# Editing a nanobody against a Flavobacteriaceae BLUF domain protein

An asparagine stands on a helix of the target, a BLUF domain-containing protein from Flavobacteriaceae, offering a polar amide among alanine and valine neighbours. That helix and the adjacent strands form the site studied here. The binder is a 116-residue nanobody.

Target sequence: MRYAISYVSSAKNNISEKEVEEILDSAEEYNNTGDITGLLLFSEGNFFQVIEGEEKKVRELFEDIKNDERHTNIIKLFEKPIHKPAFDGYRSDYVTENTKFNSAKLRDYHRHVEVLDTKTQQAVENVLRAFIY

Starting nanobody sequence: QVQLQESGGGLVQAGGSLRLSCAASGNLNTNYEYGWYRQAPGKEREFVAGIIDFFEFYADSVKGRFTISRDNAKNTVYLQMNSLKPEDTAVYYCAAFDFEADKYYWGQGTQVTVSS

Predicted complex (target, then binder):
Amino acid sequence: MRYAISYVSSAKNNISEKEVEEILDSAEEYNNTGDITGLLLFSEGNFFQVIEGEEKKVRELFEDIKNDERHTNIIKLFEKPIHKPAFDGYRSDYVTENTKFNSAKLRDYHRHVEVLDTKTQQAVENVLRAFIY
Amino acid sequence: QVQLQESGGGLVQAGGSLRLSCAASGNLNTNYEYGWYRQAPGKEREFVAGIIDFFEFYADSVKGRFTISRDNAKNTVYLQMNSLKPEDTAVYYCAAFDFEADKYYWGQGTQVTVSS
């Protein structure tokens, strides 16, 4: 059974731009060599991520993510079984006010959101505002 | 289950400031999304600002003017509203969303009126 987990978190204080880029690049490389698809965004000190894959692997990866010292305040937005991935691969992006995030990437994420209870959809959409324009 | 009570609304001139308070019946939960919504006459309720722990997020129309914050010792969430405009006139509601239970809790609302 495939599974999806999505969360937001805060980067540790004093994290450098170079360290963020290394996190994004290494996550992209690591997850693409595994059977993990999804999206990792960083914007204004906060991470947003969704991971998809085989349930045991996804749950184990999330435990590793929760223990990663480079961020804190990890809040799980949802987790659920899925029939097929919403994403074709795994990608990461550094989002700034000078670079607008490609809304097409969020189209794939919204496939997870549209099947959630409408109140949960509202709560998740509120959080996404910190990562898009 | 949490009960929420707003205060701090009132009449203010355009360009002015107000601070709304939302008192929670118990300790603030780090896994809840606390937030402010507003409803102007004849319009649907819309999101204004939210906070999860210390992670803040805002509607585009209020970015740079409004600041949400929380005080765990007082079990209170605040909305600092600066540079107020007549279009900010609305009933403002405090809400909490429990991501574990998929449930919203709502306050009763407080009126904010911005005169030109």
């Amino acid at each position: 059974m495939r599974y999806a987990i999505s969360y937001v978190s805060s980067a540790k204080n004093n994290i450098s731009e170079k360290e963020v880029e290394e996190i994004l690049d290494s996550a992209e490389e690591y997850n693409n060599t595994g059977d993990i698809t999804g999206l990792l965004l960083f914007s204004e000190g906060n991470f947003f991520q969704v991971i998809e894959g085989e349930e045991k692997k996804v749950r184990e990866l999330f435990e590793d993510i929760k223990n990663d010292e480079r961020h804190t305040n990890i809040i799980k937005l949802f987790e659920k079984p899925i029939h097929k991935p919403a994403f074709d691969g795994y990608r990461s992006d550094y989002v700034t006010e000078n670079t607008k995030f490609n809304s097409a990437k969020l189209r794939d994420y919204h496939r997870h959101v549209e099947v959630l209870d409408t109140k949960t959809q509202q709560a998740v959409e509120n959080v996404l505002r910190a990562f898009i324009y | 289950q949490v009960q929420l009570q707003e205060s701090g609304g009132g009449l203010v001139q355009a360009g002015g400031s107000l601070r709304l308070s939302c008192a929670a019946s118990g300790n603030l939960n780090t896994n809840y999304e606390y937030g402010w919504y507003r409803q102007a006459p004849g319009k649907e309720r819309e999101f204004v600002a939210g906070i999860i722990d210390f992670f803040e997020f805002y509607a585009d129309s209020v970015k740079g003017r409004f600041t949400i914050s929380r005080d765990n010792a007082k079990n209170t969430v605040y909305l600092q509203m600066n540079s107020l405009k007549p279009e900010d006139t609305a009933v403002y509601y405090c809400a909490a969303f429990d991501f574990e239970a998929d449930k919203y809790y709502w306050g009763q609302g407080t009126q904010v009126t911005v005169s030109s």

All structures, and all judgments of whether an edit helps, hurts or preserves binding, come from computation rather than measurement. Residues are numbered sequentially along each chain, not by an antibody scheme.

At the start, the binder's Glu33 and Tyr37 hydrogen-bond to that asparagine, the target's Asn126. The binder's CDR2 reaches toward the strands, while its CDR3 lies along the helix. Each variant is compared with the parent, meaning the best design so far.

## Variant 1: F55I

Would F55I make the binder better?

Prediction: Probably, yes. In CDR2, Phe55 packs against the target's Val8, Asn46, Val127, Ala130 and Phe131. Isoleucine keeps only Val8 and Asn46, so the contacts alone do not explain the gain. A compact hydrophobic side chain may fit more comfortably between strands and helix. F55I enters the parent.

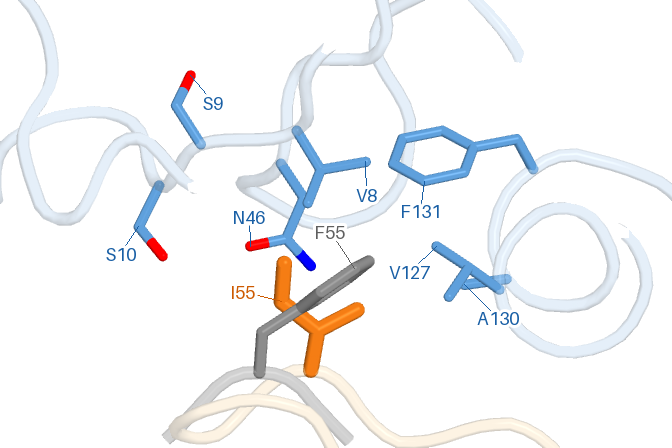
F55I near the target's Val8, Asn46, Val127 and Phe131, with the old side chain gray, the new one orange and target residues blue. Here and below, any dashes link polar atoms that lie close in one sampled model; the text follows the consensus of the predictions, so the two can differ.

## Variant 2: Y58R + F97L

Does the Y58R + F97L variant show enhanced affinity over the parent?

Prediction: No, greatly diminished. The binder's Tyr58, in CDR2, only grazes the target's Arg129, whereas Phe97, in CDR3, rests on the target's Lys119, Thr120 and Ala123. The variant cannot be placed reliably on the target. Charge repulsion at 58 or lost packing at 97 could be responsible, and this pair cannot separate them. Both edits are dropped.

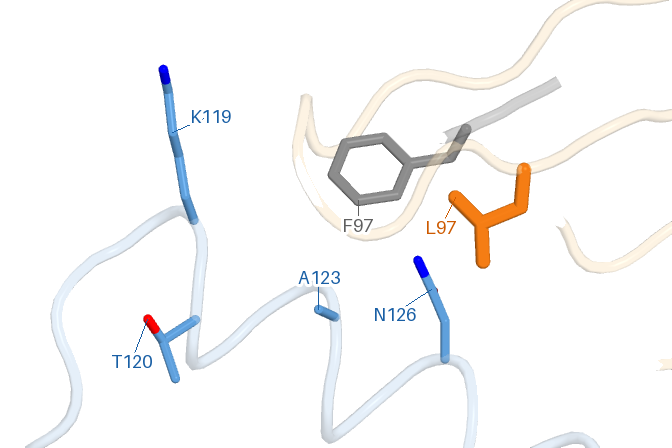
F97L beside the target's Lys119, Thr120, Ala123 and Asn126.

## Variant 3: F99D

Does F99D affect how the binder binds the target?

Prediction: It seems to: binding weakens sharply. Phe99 in CDR3 lies against the target's Leu77 and Ala123, bridging a strand and the helix. With aspartate, no convincing arrangement of the complex emerges. Losing the broad ring is the likely cause, and a carboxylate is poorly suited to these nonpolar neighbours. Phe99 stays.

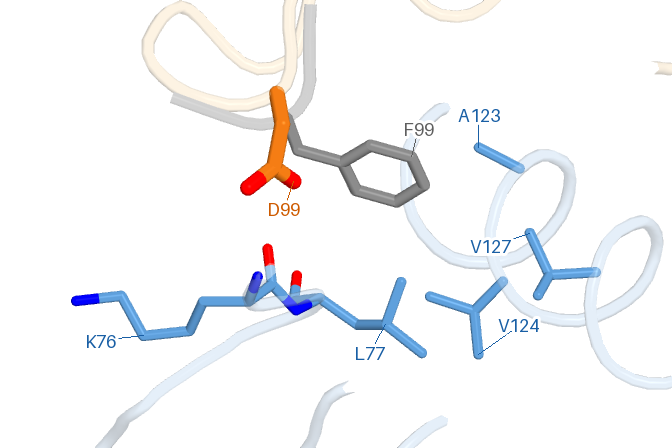
F99D laid onto the parent's pose, near the target's Leu77, Ala123, Val124 and Val127.

## Variant 4: I52L

Does I52L weaken the interaction between the binder and the target?

Prediction: No, the interaction tightens. Both isoleucine and leucine at this CDR2 position pack against the target's Ile75 and Val127. With the same partners and the same greasy chemistry, the gain presumably comes from shape, since leucine branches one carbon farther from the backbone. The parent now carries F55I + I52L.

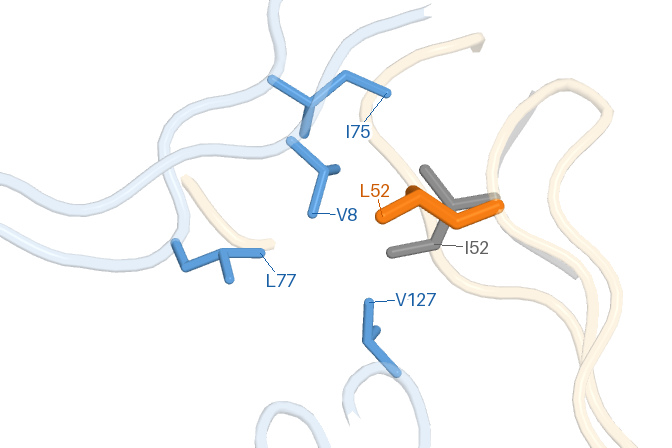
I52L among the target's Val8, Ile75, Leu77 and Val127.

## Variant 5: T30D

Is binding lost with T30D?

Prediction: Yes, binding declines. Thr30 in CDR1 makes only glancing contact with the target's Ile75, and aspartate does the same. The edit adds a negative charge at the rim of the interface, but nothing in the contacts accounts for the decline. The parent keeps Thr30.

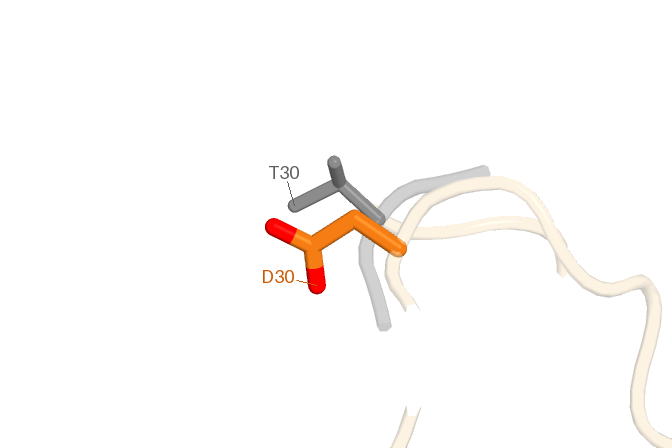
T30D, with no target residue close enough to be drawn.

## Variant 6: E33L

Would E33L make the binder better?

Prediction: Probably not; it looks far worse. Glu33 in CDR1 packs on the target's Ala123 and hydrogen-bonds to its Asn126. Leucine preserves the packing but has no polar atoms to offer the amide. The size of the drop suggests that this hydrogen bond matters and that extra hydrophobicity cannot replace it. Glu33 stays.

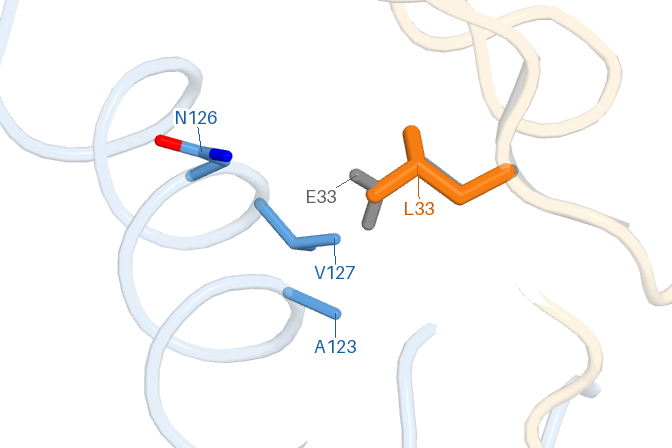
E33L facing the target's Ala123, Asn126 and Val127.

## Variant 7: Y104E

Does the Y104E variant show enhanced affinity over the parent?

Prediction: No, strongly diminished. Tyr104 in CDR3 packs against the target's Lys119. Glutamate might seem a natural partner for lysine, yet it hardly reaches that residue and no salt bridge appears. The ring probably supplies a flat surface for the lysine's long side chain, which an opposite charge does not replace. The edit is discarded.

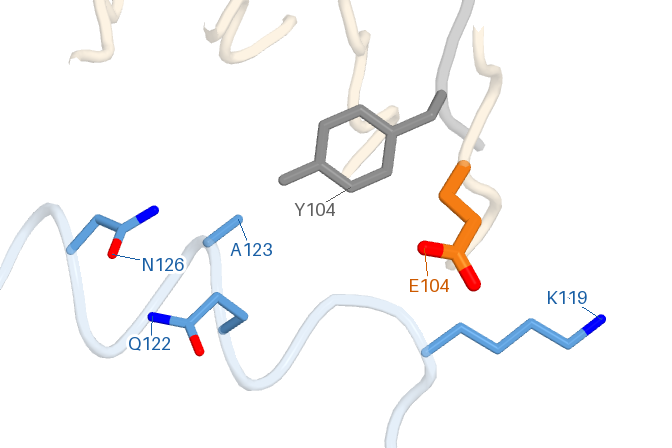
Y104E beside the target's Lys119, Gln122, Ala123 and Asn126.

## Variant 8: F97L

Does F97L on its own affect how the binder binds the target?

Prediction: It seems to: binding weakens greatly. The binder's Phe97 covers the target's Lys119, Thr120 and Ala123, but leucine retains only Ala123. Farther away, the binder's Glu33 and Tyr37 both lose their hydrogen bonds to the target's Asn126, and its Phe47 leaves the target's Arg129.

New packing appears, from the binder's Phe54 to the target's Asn46 and Asn73 and from its Phe99 to the target's Val124, without making up the loss. The ring at 97 apparently helps seat the whole binder. This edit could also be enough to explain variant 2, leaving the effect of Y58R unknown. Phe97 stays.

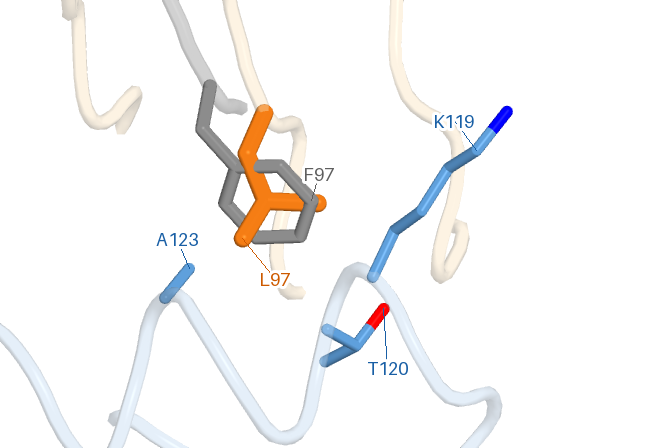
F97L against the target's Lys119, Thr120 and Ala123.

## Variant 9: D53T + F54V

Does D53T + F54V weaken the interaction between the binder and the target?

Prediction: No, the interaction strengthens. In CDR2, Asp53 hydrogen-bonds to and packs on the target's Asn73. Threonine gives up the bond but packs on both Asn73 and Ile75. The binder's Phe54 has no consistent contact, while valine brushes the target's Ser10 and Asn73.

An uncharged residue may suit the surface by Ile75, or the loop may benefit from shedding a bulky ring, so neither edit can be credited alone. The gain comes even though the binder's Lys63 now lies near the target's like-charged Lys100. Both edits join the parent.

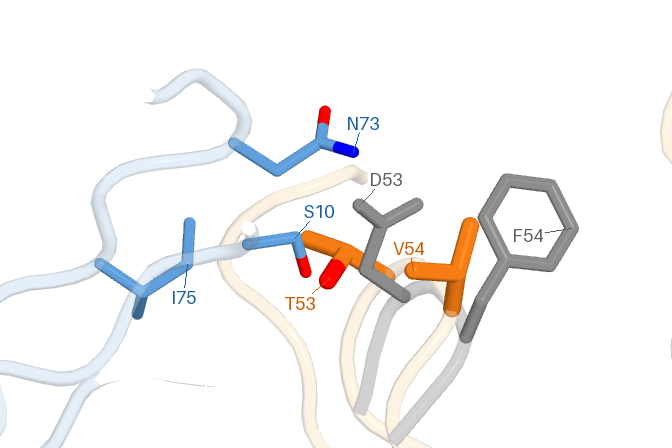
D53T + F54V near the target's Ser10, Asn73 and Ile75.

## Variant 10: L52K

Is binding lost with L52K?

Prediction: Yes, binding declines steeply. The binder's Leu52 sits against the target's Ile75 and Val127, and with lysine the complex has no dependable modelled position. These hydrocarbon partners welcome isoleucine or leucine, but probably cannot compensate a charged amine for the water it would lose. Leu52 stays.

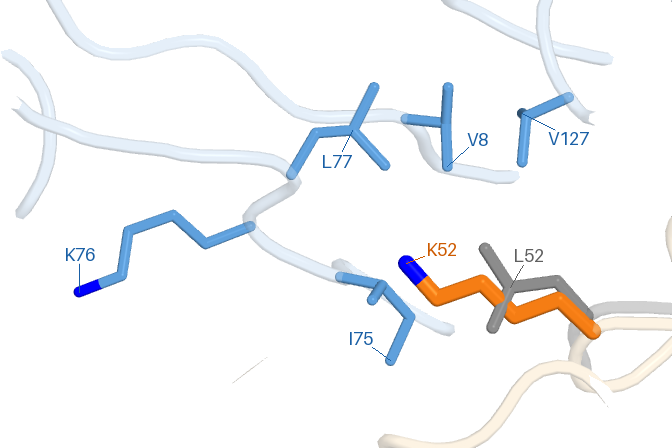
L52K laid onto the parent's pose, among the target's Val8, Ile75, Leu77 and Val127.

## Variant 11: L28I + T30D

Would L28I + T30D make the binder better?

Prediction: Probably not; it looks about unchanged. In CDR1, neither leucine nor isoleucine at 28 holds a contact with the target, and residue 30 still only skims the target's Ile75. T30D alone looked worse in variant 5, but the parent has since changed, so L28I cannot be said to rescue it. Neither edit is kept.

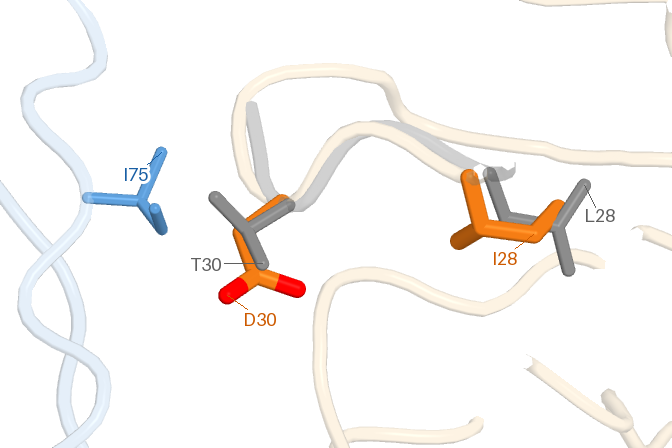
L28I + T30D, with the target's Ile75.

## Variant 12: D102I

Does the D102I variant show enhanced affinity over the parent?

Prediction: No, diminished. Asp102 in CDR3 hydrogen-bonds to the target's Thr120. Isoleucine cannot do so, and makes only light contact with the target's Asp117, Lys119 and Thr120. The binder's Phe57 also loses its packing on the target's Ala130. This polar end of the helix seems to prefer a hydrogen-bond partner. Asp102 stays.

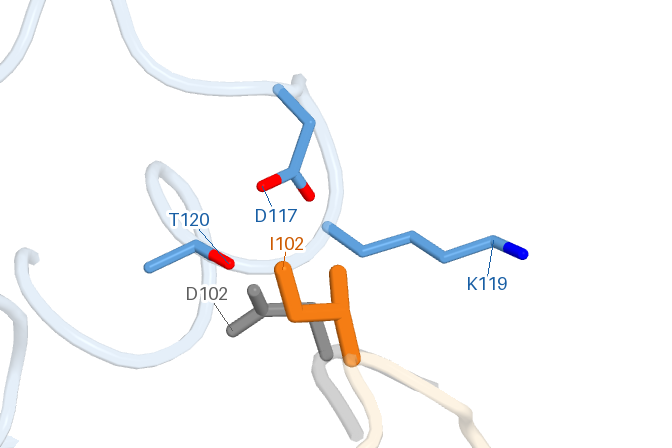
D102I near the target's Asp117, Lys119 and Thr120.

## Variant 13: T53Q

Does T53Q affect how the binder binds the target?

Prediction: It doesn't appear to. Glutamine at this CDR2 position packs on the target's Asn73 and Ile75, just as threonine does. Both are polar and uncharged, and the position seems to tolerate their difference in length. With no gain, the parent keeps Thr53.

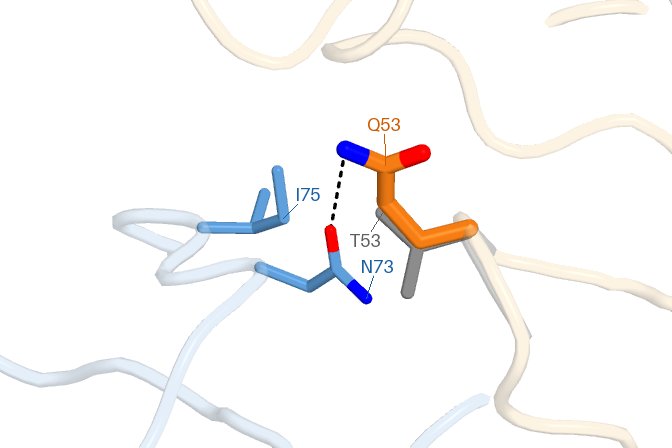
T53Q beside the target's Asn73 and Ile75.

## Variant 14: F99M

Does F99M weaken the interaction between the binder and the target?

Prediction: Yes, it weakens the interaction severely. Methionine replaces the CDR3 ring that rests on the target's Leu77 and Ala123, and no trustworthy pose results. Since a flexible hydrophobic chain fares badly, as aspartate did, charge cannot be the whole explanation at 99. The ring's rigid, flat shape probably matters. Phe99 stays.

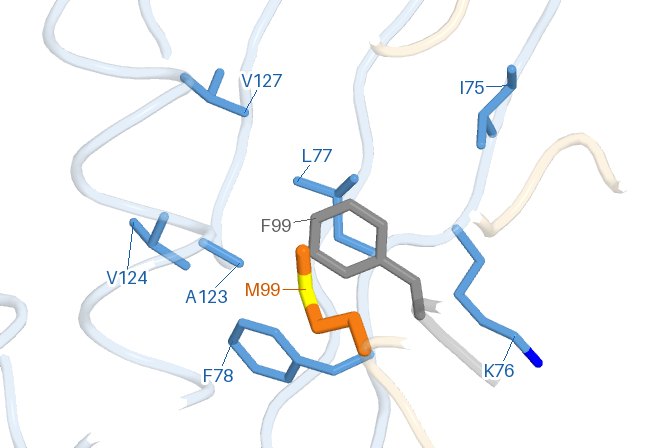
F99M near the target's Ile75, Leu77, Ala123, Val124 and Val127.

## Variant 15: Y104R

Is binding lost with Y104R?

Prediction: Yes, binding falls sharply. Arginine removes the CDR3 ring that packs on the target's Lys119, and the binder's position on the target becomes uncertain. Repulsion from the lysine may contribute, but the oppositely charged glutamate also does badly. Loss of the ring is the likelier shared cause. Tyr104 stays.

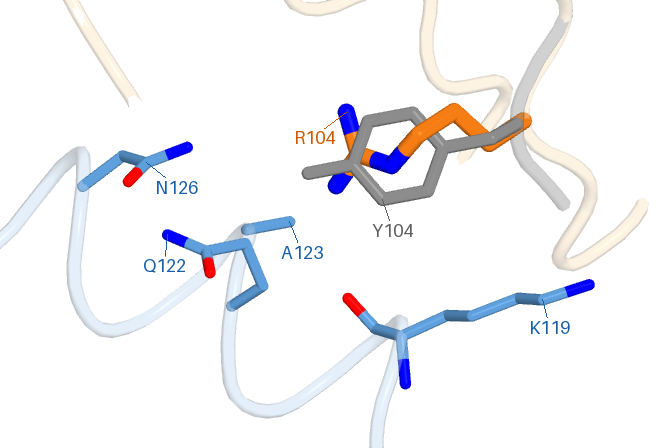
Y104R laid onto the parent's pose, beside the target's Lys119, Gln122, Ala123 and Asn126.

## Variant 16: T30V

Would T30V make the binder better?

Prediction: Probably not; it looks much the same. Valine swaps threonine's hydroxyl for a methyl group, and this CDR1 residue remains at the fringe of the target's Ile75. It seems too peripheral for added hydrophobicity to pay. The parent is unchanged.

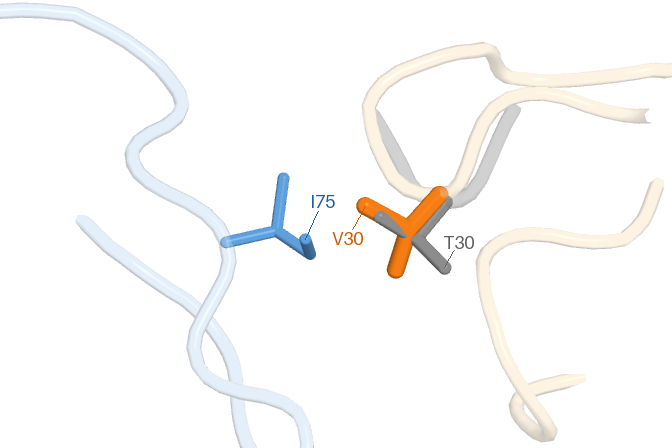
T30V, with the target's Ile75.

## What this target wants from a binder

The best design is variant 9, carrying I52L + D53T + F54V + F55I, all in CDR2. It is predicted to bind far better than the starting nanobody, with a confidently modelled interface.

Its sequence: QVQLQESGGGLVQAGGSLRLSCAASGNLNTNYEYGWYRQAPGKEREFVAGILTVIEFYADSVKGRFTISRDNAKNTVYLQMNSLKPEDTAVYYCAAFDFEADKYYWGQGTQVTVSS

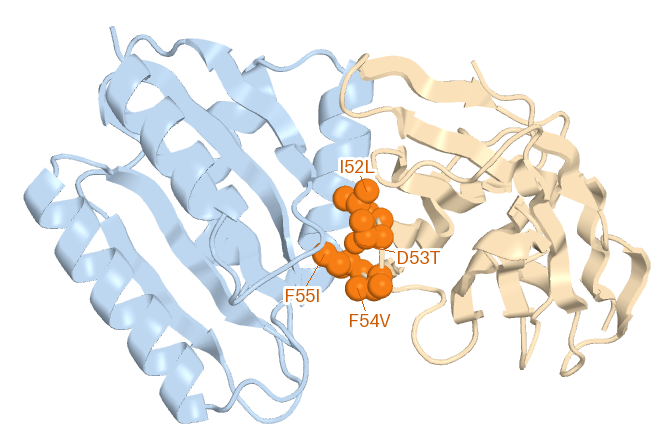
The whole final complex, with the target pale blue, the binder pale orange and side chains that differ from the start as orange spheres.

Along the helix, the predictions favor aromatic rings in CDR3: Phe97 over the target's Lys119, Thr120 and Ala123, Phe99 against its Leu77 and Ala123, and Tyr104 on its Lys119. They also favor hydrogen-bond partners, with the binder's Glu33 at the target's Asn126 and its Asp102 at the target's Thr120. The binder's Tyr37, Phe47 and Phe57 also contact Asn126, though no edit tests them.

Toward the strands, the predictions favor branched aliphatic side chains in CDR2: Leu52 against the target's Ile75 and Val127, and Ile55 against its Val8 and Asn46. Threonine or glutamine serves at 53, alongside Val54. The edits at binder positions 28 and 30 offer no predicted gain.

The changes to avoid, on these predictions, are removing the CDR3 rings, even for leucine or methionine, replacing Glu33 or Asp102 with hydrocarbon side chains, and putting a charge such as lysine's into the hydrophobic contact at 52.